Designing an antibody Fv against HsaB

The binder covers a patch of strands and loops, edged by a short piece of helix, on HsaB, the reductase subunit of a flavin-dependent monooxygenase from Actinomycetes. This surface mixes aromatic rings, charged side chains and exposed backbone.

Target sequence: MTATAAIDAARFRAVLGHFCTGVAVVTGHDGTSPVGFACQSFAALSLDPPLVLFCPAKTSGSWPVIERSGSFAVNVLSEEQQELSAVFGARGVDKFATVDWYAGPSGSPVLRGALTWLDCDVETVHEAGDHYVVIGRVRALGAESPDHGSPLLFYRGRYAATRPRTEVERLFSWPRPDDWL

Starting Fv: VH: QVQLQESGPGLVKPSETLSLTCTVSGGSLSEEDTYWGWIRQPPGKGLEWIGSIFNGKYPNYNPSLKSRVTISVDTSKNQFSLKMNSMTAADTAVYYCARNGQLRSKGSGRNSYNAFDYWGQGTLVTVSS VL: QSALTQPPSVSGAPGQRVAISCTGSSANIGLGLTVHWYQQLPRTAPKLLIYGNKYRTSGVPDRFSGSQSGTSASLVITGLQPEDEADYFCQSWLFRTRLYVFGTGTKVTVL

Predicted structure:
Amino acid sequence: MTATAAIDAARFRAVLGHFCTGVAVVTGHDGTSPVGFACQSFAALSLDPPLVLFCPAKTSGSWPVIERSGSFAVNVLSEEQQELSAVFGARGVDKFATVDWYAGPSGSPVLRGALTWLDCDVETVHEAGDHYVVIGRVRALGAESPDHGSPLLFYRGRYAATRPRTEVERLFSWPRPDDWL
Amino acid sequence: QVQLQESGPGLVKPSETLSLTCTVSGGSLSEEDTYWGWIRQPPGKGLEWIGSIFNGKYPNYNPSLKSRVTISVDTSKNQFSLKMNSMTAADTAVYYCARNGQLRSKGSGRNSYNAFDYWGQGTLVTVSS
Amino acid sequence: QSALTQPPSVSGAPGQRVAISCTGSSANIGLGLTVHWYQQLPRTAPKLLIYGNKYRTSGVPDRFSGSQSGTSASLVITGLQPEDEADYFCQSWLFRTRLYVFGTGTKVTVL
Repeated sequence: MTATAAIDAARFRAVLGHFCTGVAVVTGHDGTSPVGFACQSFAALSLDPPLVLFCPAKTSGSWPVIERSGSFAVNVLSEEQQELSAVFGARGVDKFATVDWYAGPSGSPVLRGALTWLDCDVETVHEAGDHYVVIGRVRALGAESPDHGSPLLFYRGRYAATRPRTEVERLFSWPRPDDWL
Repeated sequence: QVQLQESGPGLVKPSETLSLTCTVSGGSLSEEDTYWGWIRQPPGKGLEWIGSIFNGKYPNYNPSLKSRVTISVDTSKNQFSLKMNSMTAADTAVYYCARNGQLRSKGSGRNSYNAFDYWGQGTLVTVSS
Repeated sequence: QSALTQPPSVSGAPGQRVAISCTGSSANIGLGLTVHWYQQLPRTAPKLLIYGNKYRTSGVPDRFSGSQSGTSASLVITGLQPEDEADYFCQSWLFRTRLYVFGTGTKVTVL
């Protein structure tokens, strides 16, 4: 028995799965063909300059394409896009065969039906264990629309969704604490 | 059918600013998947992309012209405009506005391509002292 | 310094085959070349002829075809007709900058 026990990967995932996330598909284009992968690691980073981040695995087949092109899009998935998320999480599948998309400003695919999207340049890449931390500079944003629906969530290894707000919840909103961003 | 029509002066003095407007009918400048562009052609020469605007909000310009070009949109009139400062004789050309639309591959797969699928008739701009 | 180079002219008699090349570099076109082709008849605006290397737009006859290999694309006109006399431009975008670029243009003359 070592003086410090290693953290078991299955337990690590189980514990971290209690932090509910949205689901995003990060897309790029190699000049001929689109690429993309599903991820949970998307986060807002900075307002000025406008920065976001995501963390691709070092084994990602799509990241090398995005790194070479220098551009990507983030597609924030709606609750109706569970199957699309599964497609972009798979290996050895023609991910874009069944997906409706258009090219965003960088040429990176914007997936139709997504809740919203961001079009980004790769700004900085850091190595961090078995992943990279990729910082993106936002060049363009999708429209804000209440008609886009509700987000696709991921919680404890399963897809989840928000519930409709009750009438009481609609009438009252909680102020954001002063020490948040 | 989408139609585009350029309007503006045909003659500009050297060092002055060119201002052209493209009026769009049969389509909307607010379309989320469409680019609206300006391309020019000097007499007897080839085509040069000047710039495009995506989603009515996000312009992108030819780097060789970027310092003196602005593209803007007036969604209430369904028009987009080109301003080009510091005009010289080398800028004498036919100026086209064009739509860069989404085109799908045929057969299996749903690849998408962006191409200039609708063009205005063009307007000659002469830079003369 | 166009990123896409075309021959300045090609010619053929009616009924013959002509081919127009459009050549870039791997640095300009990325891992593969995606090219659109435009026809410009005398004193008219350009018209989209072929997109995505090989897909004809509505109303374009079968005698027009496109192909791509490596950093080069080709437009072929078989059964050449007098109305095919025009300038032809390829167009793509620069892989790393995502900027549109037109080829140098080719005049097709029908003898």

Every structure here, and every gain, loss or lack of change, is computed rather than measured. Binder residues are marked VH or VL, unmarked residues belong to the target, and numbering is sequential along each chain. Each round is compared with the parent sequence, the best design so far.

Problem: What follows from histidine in place of VH Arg104 and lysine in place of VH Asn111 (CDR-H3), with glutamine in place of VL Leu33 (CDR-L1)?

Solution: The variant ranks far worse and is dropped. In the parent, VH Arg104 forms a salt bridge with Asp100, though near the like charge of Arg112, while VH Asn111 and VL Leu33 only graze the surface around Thr32. Losing the bridge may matter, but the variant cannot be placed reliably and no substitution is isolated.

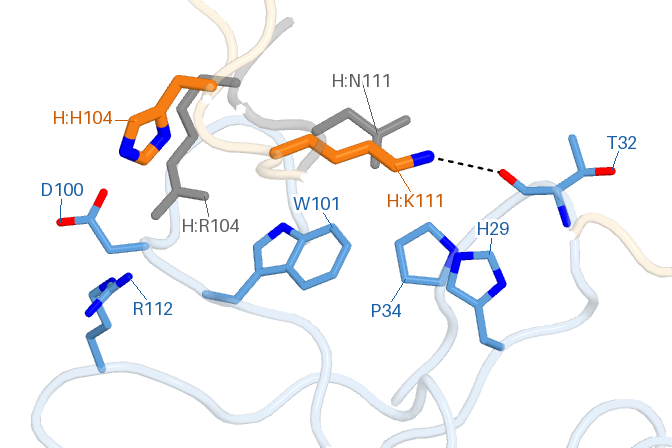
The substitutions at VH 104 and VH 111 appear with Thr32, Asp100 and Arg112, with old side chains gray, new ones orange and target residues blue. The close-ups each come from a single predicted structure, whose polar contacts are dashed; some don't hold up in repeat predictions, and the text doesn't count them.

Problem: How does the design fare with isoleucine in place of VH Asn55 (CDR-H2), lysine in place of VL Trp93 and glutamate in place of VL Arg98 (both CDR-L3)?

Solution: It scores far below the parent sequence, which stays. Beforehand, VL Trp93 rests on Gly107, VL Arg98 lies against Ser106, and VH Asn55 brushes Trp117. No dependable complex emerges afterward, so blaming the lost ring or the reversed charge is conjecture.

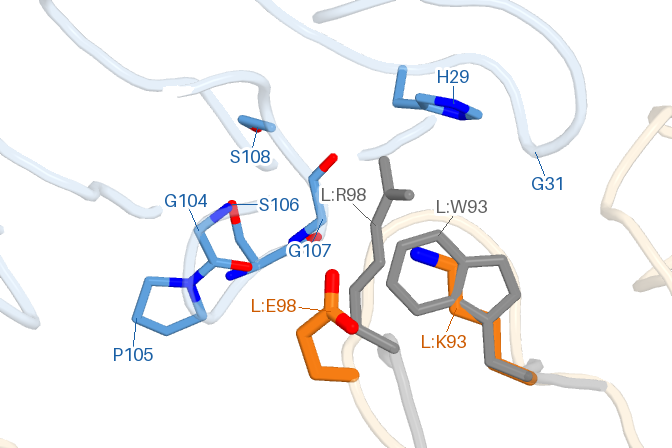
VL Lys93 and VL Glu98, laid onto the earlier design's pose, are shown near Pro105, Ser106 and Gly107.

Problem: What does methionine in place of VH Phe54 do in CDR-H2?

Solution: It is predicted to be neutral and is not kept. Methionine covers Pro105 and Trp117 as phenylalanine does, suggesting that this hydrophobic patch also accepts a flexible nonpolar side chain.

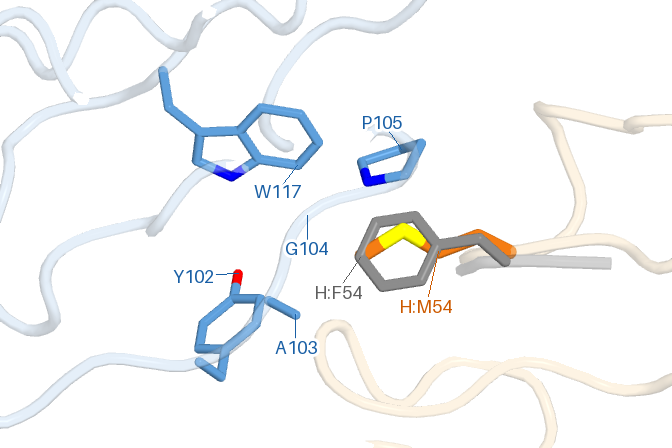
Methionine in place of VH Phe54 is drawn with Tyr102, Pro105 and Trp117.

Problem: What comes of lysine in place of VH Arg110 (CDR-H3) with tyrosine in place of VL Trp93 (CDR-L3)?

Solution: The variant ranks far better and becomes the parent sequence. Where tryptophan meets Gly107, VL Tyr93 instead lies against Ser106 and hydrogen-bonds to its backbone, a task suited to a ring bearing a hydroxyl. The backbone of VH Lys110 bonds to Trp101, which the arginine only skims, and VH Glu32 gains a salt bridge with Arg112. The credit cannot be divided between the substitutions.

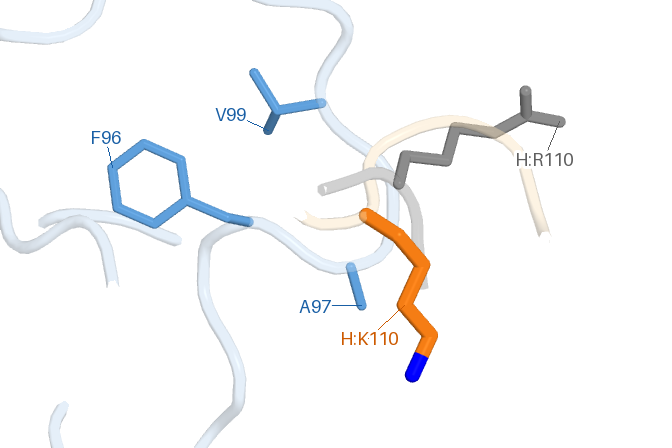
Lysine in place of VH Arg110 is shown beside Phe96, Ala97 and Val99.

Problem: How does leucine in place of VH Tyr35 (CDR-H1) compare?

Solution: It scores above the parent and is carried forward. Tyrosine hydrogen-bonds to the backbone of Ala103 and Gly104 and touches Pro105, whereas leucine makes no lasting contact. The contacts do not explain this gain.

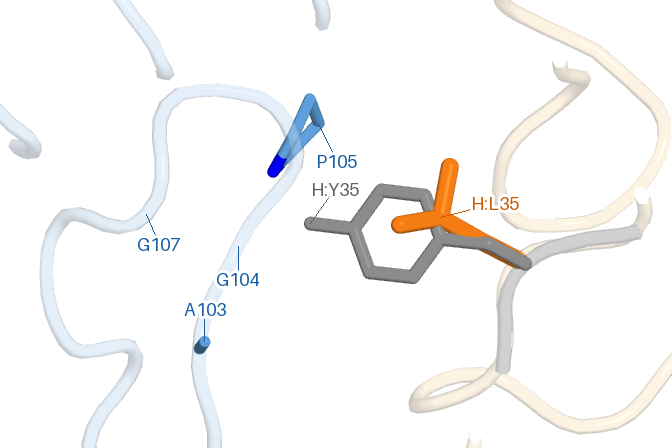
Leucine in place of VH Tyr35 appears with Ala103, Gly104 and Pro105.

Problem: What is the effect of tyrosine in place of VL Phe95 (CDR-L3)?

Solution: The ranking is about the same, so phenylalanine stays. Both rings sit against His29, Gly31 and Gly107. Tyrosine adds a hydrogen bond to His29 and contact with Asp30, but the backbone bond between VL Gly32 and Asp30 disappears, perhaps offsetting them.

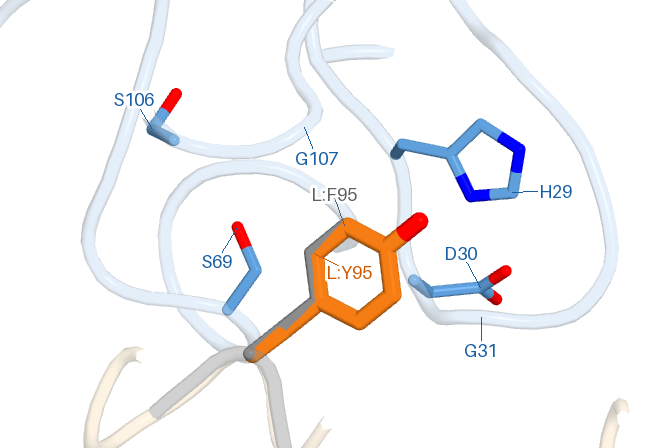
Tyrosine in place of VL Phe95 is drawn with His29, Asp30, Gly31 and Gly107.

Problem: What happens with histidine in place of VL Tyr93 (CDR-L3)?

Solution: By the model, the variant is less likely to bind, and tyrosine is retained. Histidine still touches Ser106 but lacks the hydrogen bond to its backbone, plausibly because the shorter side chain cannot reach. A new bond from VL Arg98 to the Cys120 backbone apparently does not compensate.

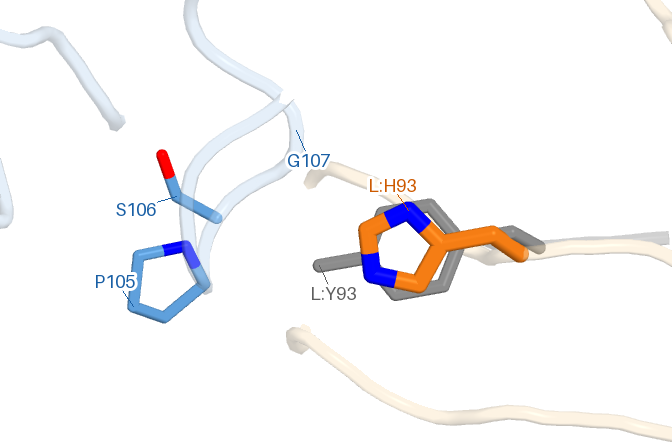
Histidine in place of VL Tyr93 is shown by Pro105, Ser106 and Gly107.

Problem: How does phenylalanine in place of VH Leu35 (CDR-H1) combine with tyrosine in place of VL Phe95 (CDR-L3)?

Solution: The pair scores about level with the parent and is not adopted. VH Phe35 reaches Pro105, which leucine does not, and VL Tyr95 again adds a bond to His29. Extra contacts need not improve a prediction.

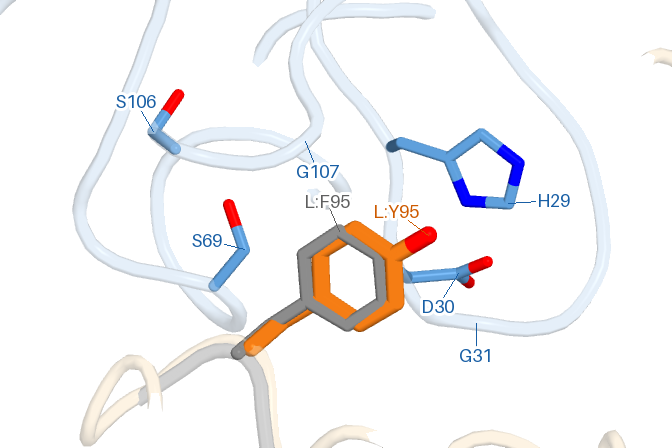
Tyrosine in place of VL Phe95 appears among His29, Gly31, Ser69 and Gly107.

Problem: What results from asparagine in place of VH Gln102 and valine in place of VH Asn114 (CDR-H3), plus lysine in place of VL Arg98 (CDR-L3)?

Solution: This round is predicted to be neutral, leaving the parent unchanged. VL Arg98 by now pairs with Asp119 and Asp121, as its broad charged group allows; lysine keeps the bridge to Asp121 but loses Asp119. VH Asn102 stays against Tyr102 and adds a bond to the Ala103 backbone, while VH 114 grazes Ala103 either way. Gains and losses may cancel.

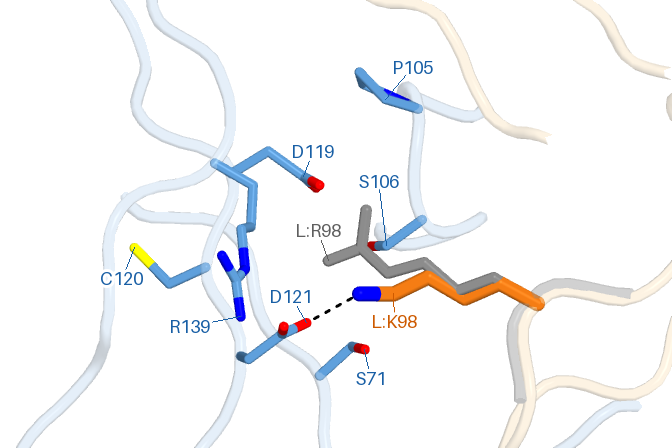
Lysine in place of VL Arg98 is drawn with Ser106, Asp119, Asp121 and Arg139.

Problem: Where does the design stand with leucine in place of VH Asp33 (CDR-H1), isoleucine in place of VH Tyr58 (CDR-H2) and proline in place of VH Asn114 (CDR-H3)?

Solution: It ranks far worse and is discarded. VH Leu33 keeps Tyr102 and reaches Trp117 but cannot form aspartate's salt bridge with Arg112. VH Ile58 keeps Ala140 but loses tyrosine's packing and hydrogen bond at Leu141, while VH Pro114 settles onto Ala103. VL Arg96 also loses its bond to the Arg68 backbone. Added nonpolar contact seems a poor exchange for these polar links.

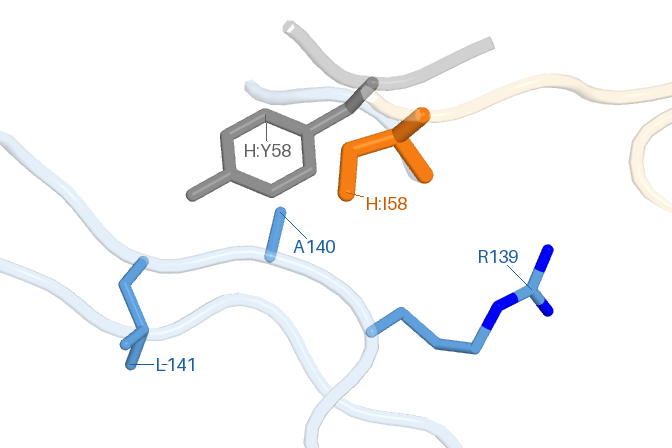
Isoleucine in place of VH Tyr58 is shown with Arg139, Ala140 and Leu141.

Problem: What follows from phenylalanine in place of VH Leu35 (CDR-H1), glutamine in place of VH Asn55 (CDR-H2) and aspartate in place of VL Gly30 (CDR-L1)?

Solution: Together they are predicted to be beneficial, and all enter the parent sequence. VH Phe35 meets Pro105 and VH Gln55 brushes Tyr102 and Trp117, where their predecessors have no stable contact. VL Asp30 gives up glycine's backbone bond to Arg68. Elsewhere, VH Gln102 and VH Asn111 gain bonds to the backbones of Trp101 and Thr32, respectively. The cause is uncertain, especially as VH Phe35 also belongs to an earlier neutral pair.

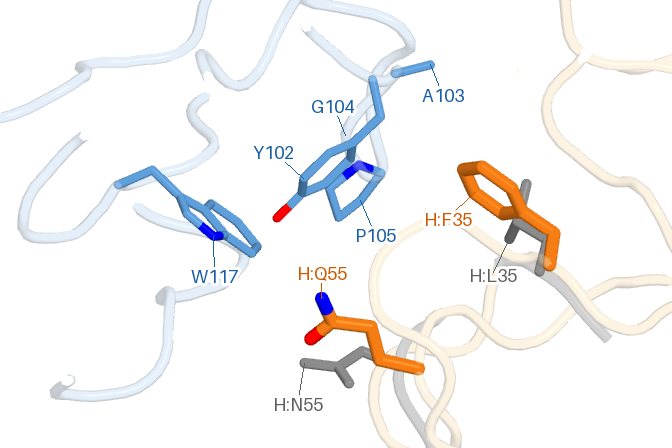
The new VH Phe35 and VH Gln55 appear with Tyr102, Pro105 and Trp117.

Problem: How does glutamine in place of VH Tyr58 (CDR-H2) fare with isoleucine in place of VL Phe95 (CDR-L3)?

Solution: The model finds this variant far less likely to bind, so the parent stands. VH Gln58 preserves the Ala140 contact and the bond to the Leu141 backbone. VL Ile95 keeps His29 but trades Gly31 and Gly107 for Ser69. The VL Tyr93 hydrogen bond shifts from Ser106 to Pro105, and VH Asn111 releases Thr32. A flat ring may fit those glycines better than a branched chain, though either substitution could be responsible.

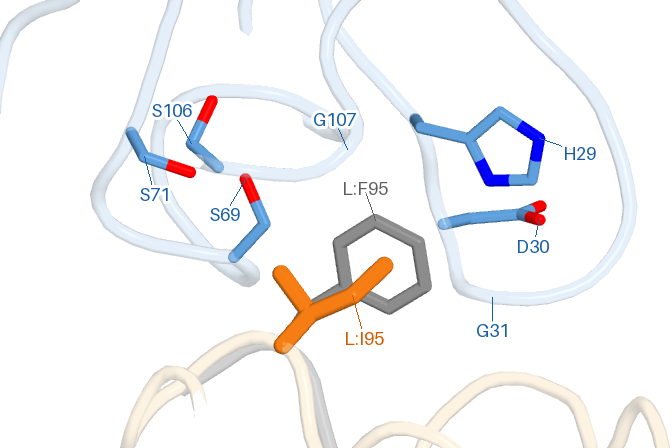
Isoleucine in place of VL Phe95 is drawn with His29, Gly31, Ser69 and Gly107.

Problem: What comes of aspartate in place of VH Glu32 (CDR-H1), with valine in place of VH Gln102 and tryptophan in place of VH Lys110 (CDR-H3)?

Solution: The set scores below the parent and is left behind. VH Asp32 keeps the Arg112 bridge but leaves Tyr102. VH Val102 still touches Tyr102 but lacks glutamine's bonds to Trp101 and Arg112. VH Trp110 bonds through its backbone to Asp100, where lysine only skims nearby residues, yet VH Arg104 loses its Asp100 bridge. The polar losses probably outweigh the gains.

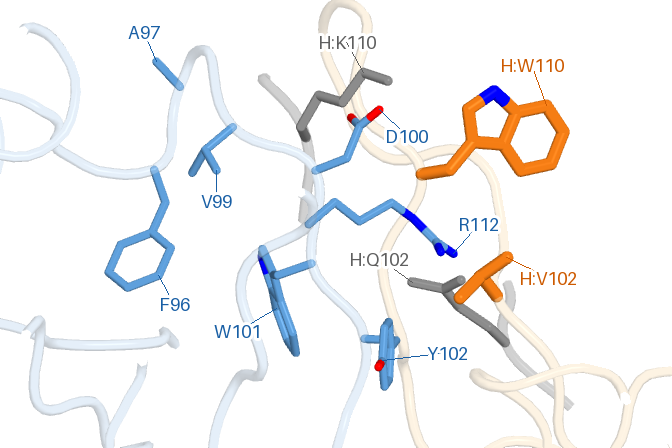
The new VH Val102 and VH Trp110 are shown with Asp100, Trp101, Tyr102 and Arg112.

Problem: What happens with glutamine in place of VH Glu32 (CDR-H1), plus asparagine in place of VH Arg104 and leucine in place of VH Gly109 (CDR-H3)?

Solution: The combination is predicted to be strongly deleterious and is not kept. VH Gln32 retains Tyr102 but loses the Arg112 bridge, and VH Asn104 loses the Asp100 bridge. Neither residue at VH 109 holds a contact. Removing the charge pairs is a likely cause, although replacing glycine could also alter the loop.

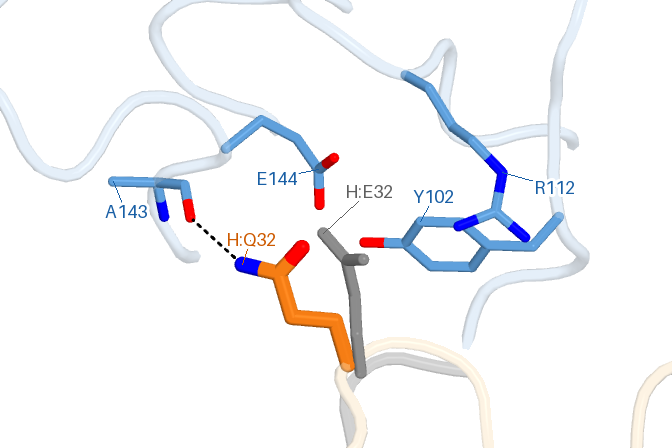
Glutamine in place of VH Glu32 appears beside Tyr102 and Arg112.

The best design comes from round 11 and ranks far better than the start. It carries VH Phe35, VH Gln55, VH Lys110, VL Asp30 and VL Tyr93, and its interface is predicted with confidence.

Final Fv: VH: QVQLQESGPGLVKPSETLSLTCTVSGGSLSEEDTFWGWIRQPPGKGLEWIGSIFQGKYPNYNPSLKSRVTISVDTSKNQFSLKMNSMTAADTAVYYCARNGQLRSKGSGKNSYNAFDYWGQGTLVTVSS VL: QSALTQPPSVSGAPGQRVAISCTGSSANIDLGLTVHWYQQLPRTAPKLLIYGNKYRTSGVPDRFSGSQSGTSASLVITGLQPEDEADYFCQSYLFRTRLYVFGTGTKVTVL

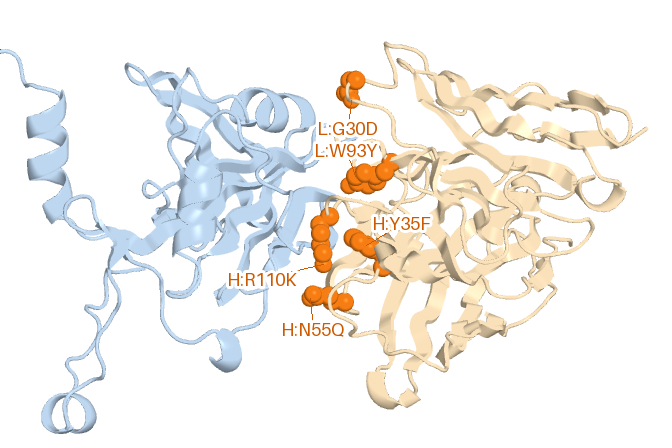
The whole final complex shows the target in pale blue and the binder in pale orange, with side chains that differ from the start as orange spheres.

Against this surface, the predictions favor matched charges: acidic VH Glu32 and VH Asp33 at Arg112, VH Arg104 at Asp100, and a basic residue at VL 98 near Asp119 and Asp121. They also favor hydrogen bonds to exposed backbone, from VL Tyr93 to Ser106, VH Tyr58 to Leu141, and an amide at VH 102 to Trp101 or Ala103. VH 54 suits phenylalanine or methionine over Pro105 and Trp117, and VL 95 suits phenylalanine or tyrosine beside Gly31 and Gly107. At VH 35, leucine ranks above tyrosine and phenylalanine is accepted.

The predictions disfavor histidine at VL 93. They also argue against removing the paired charges or the rings at VH 58 and VL 95, though those warnings rest on combined substitutions.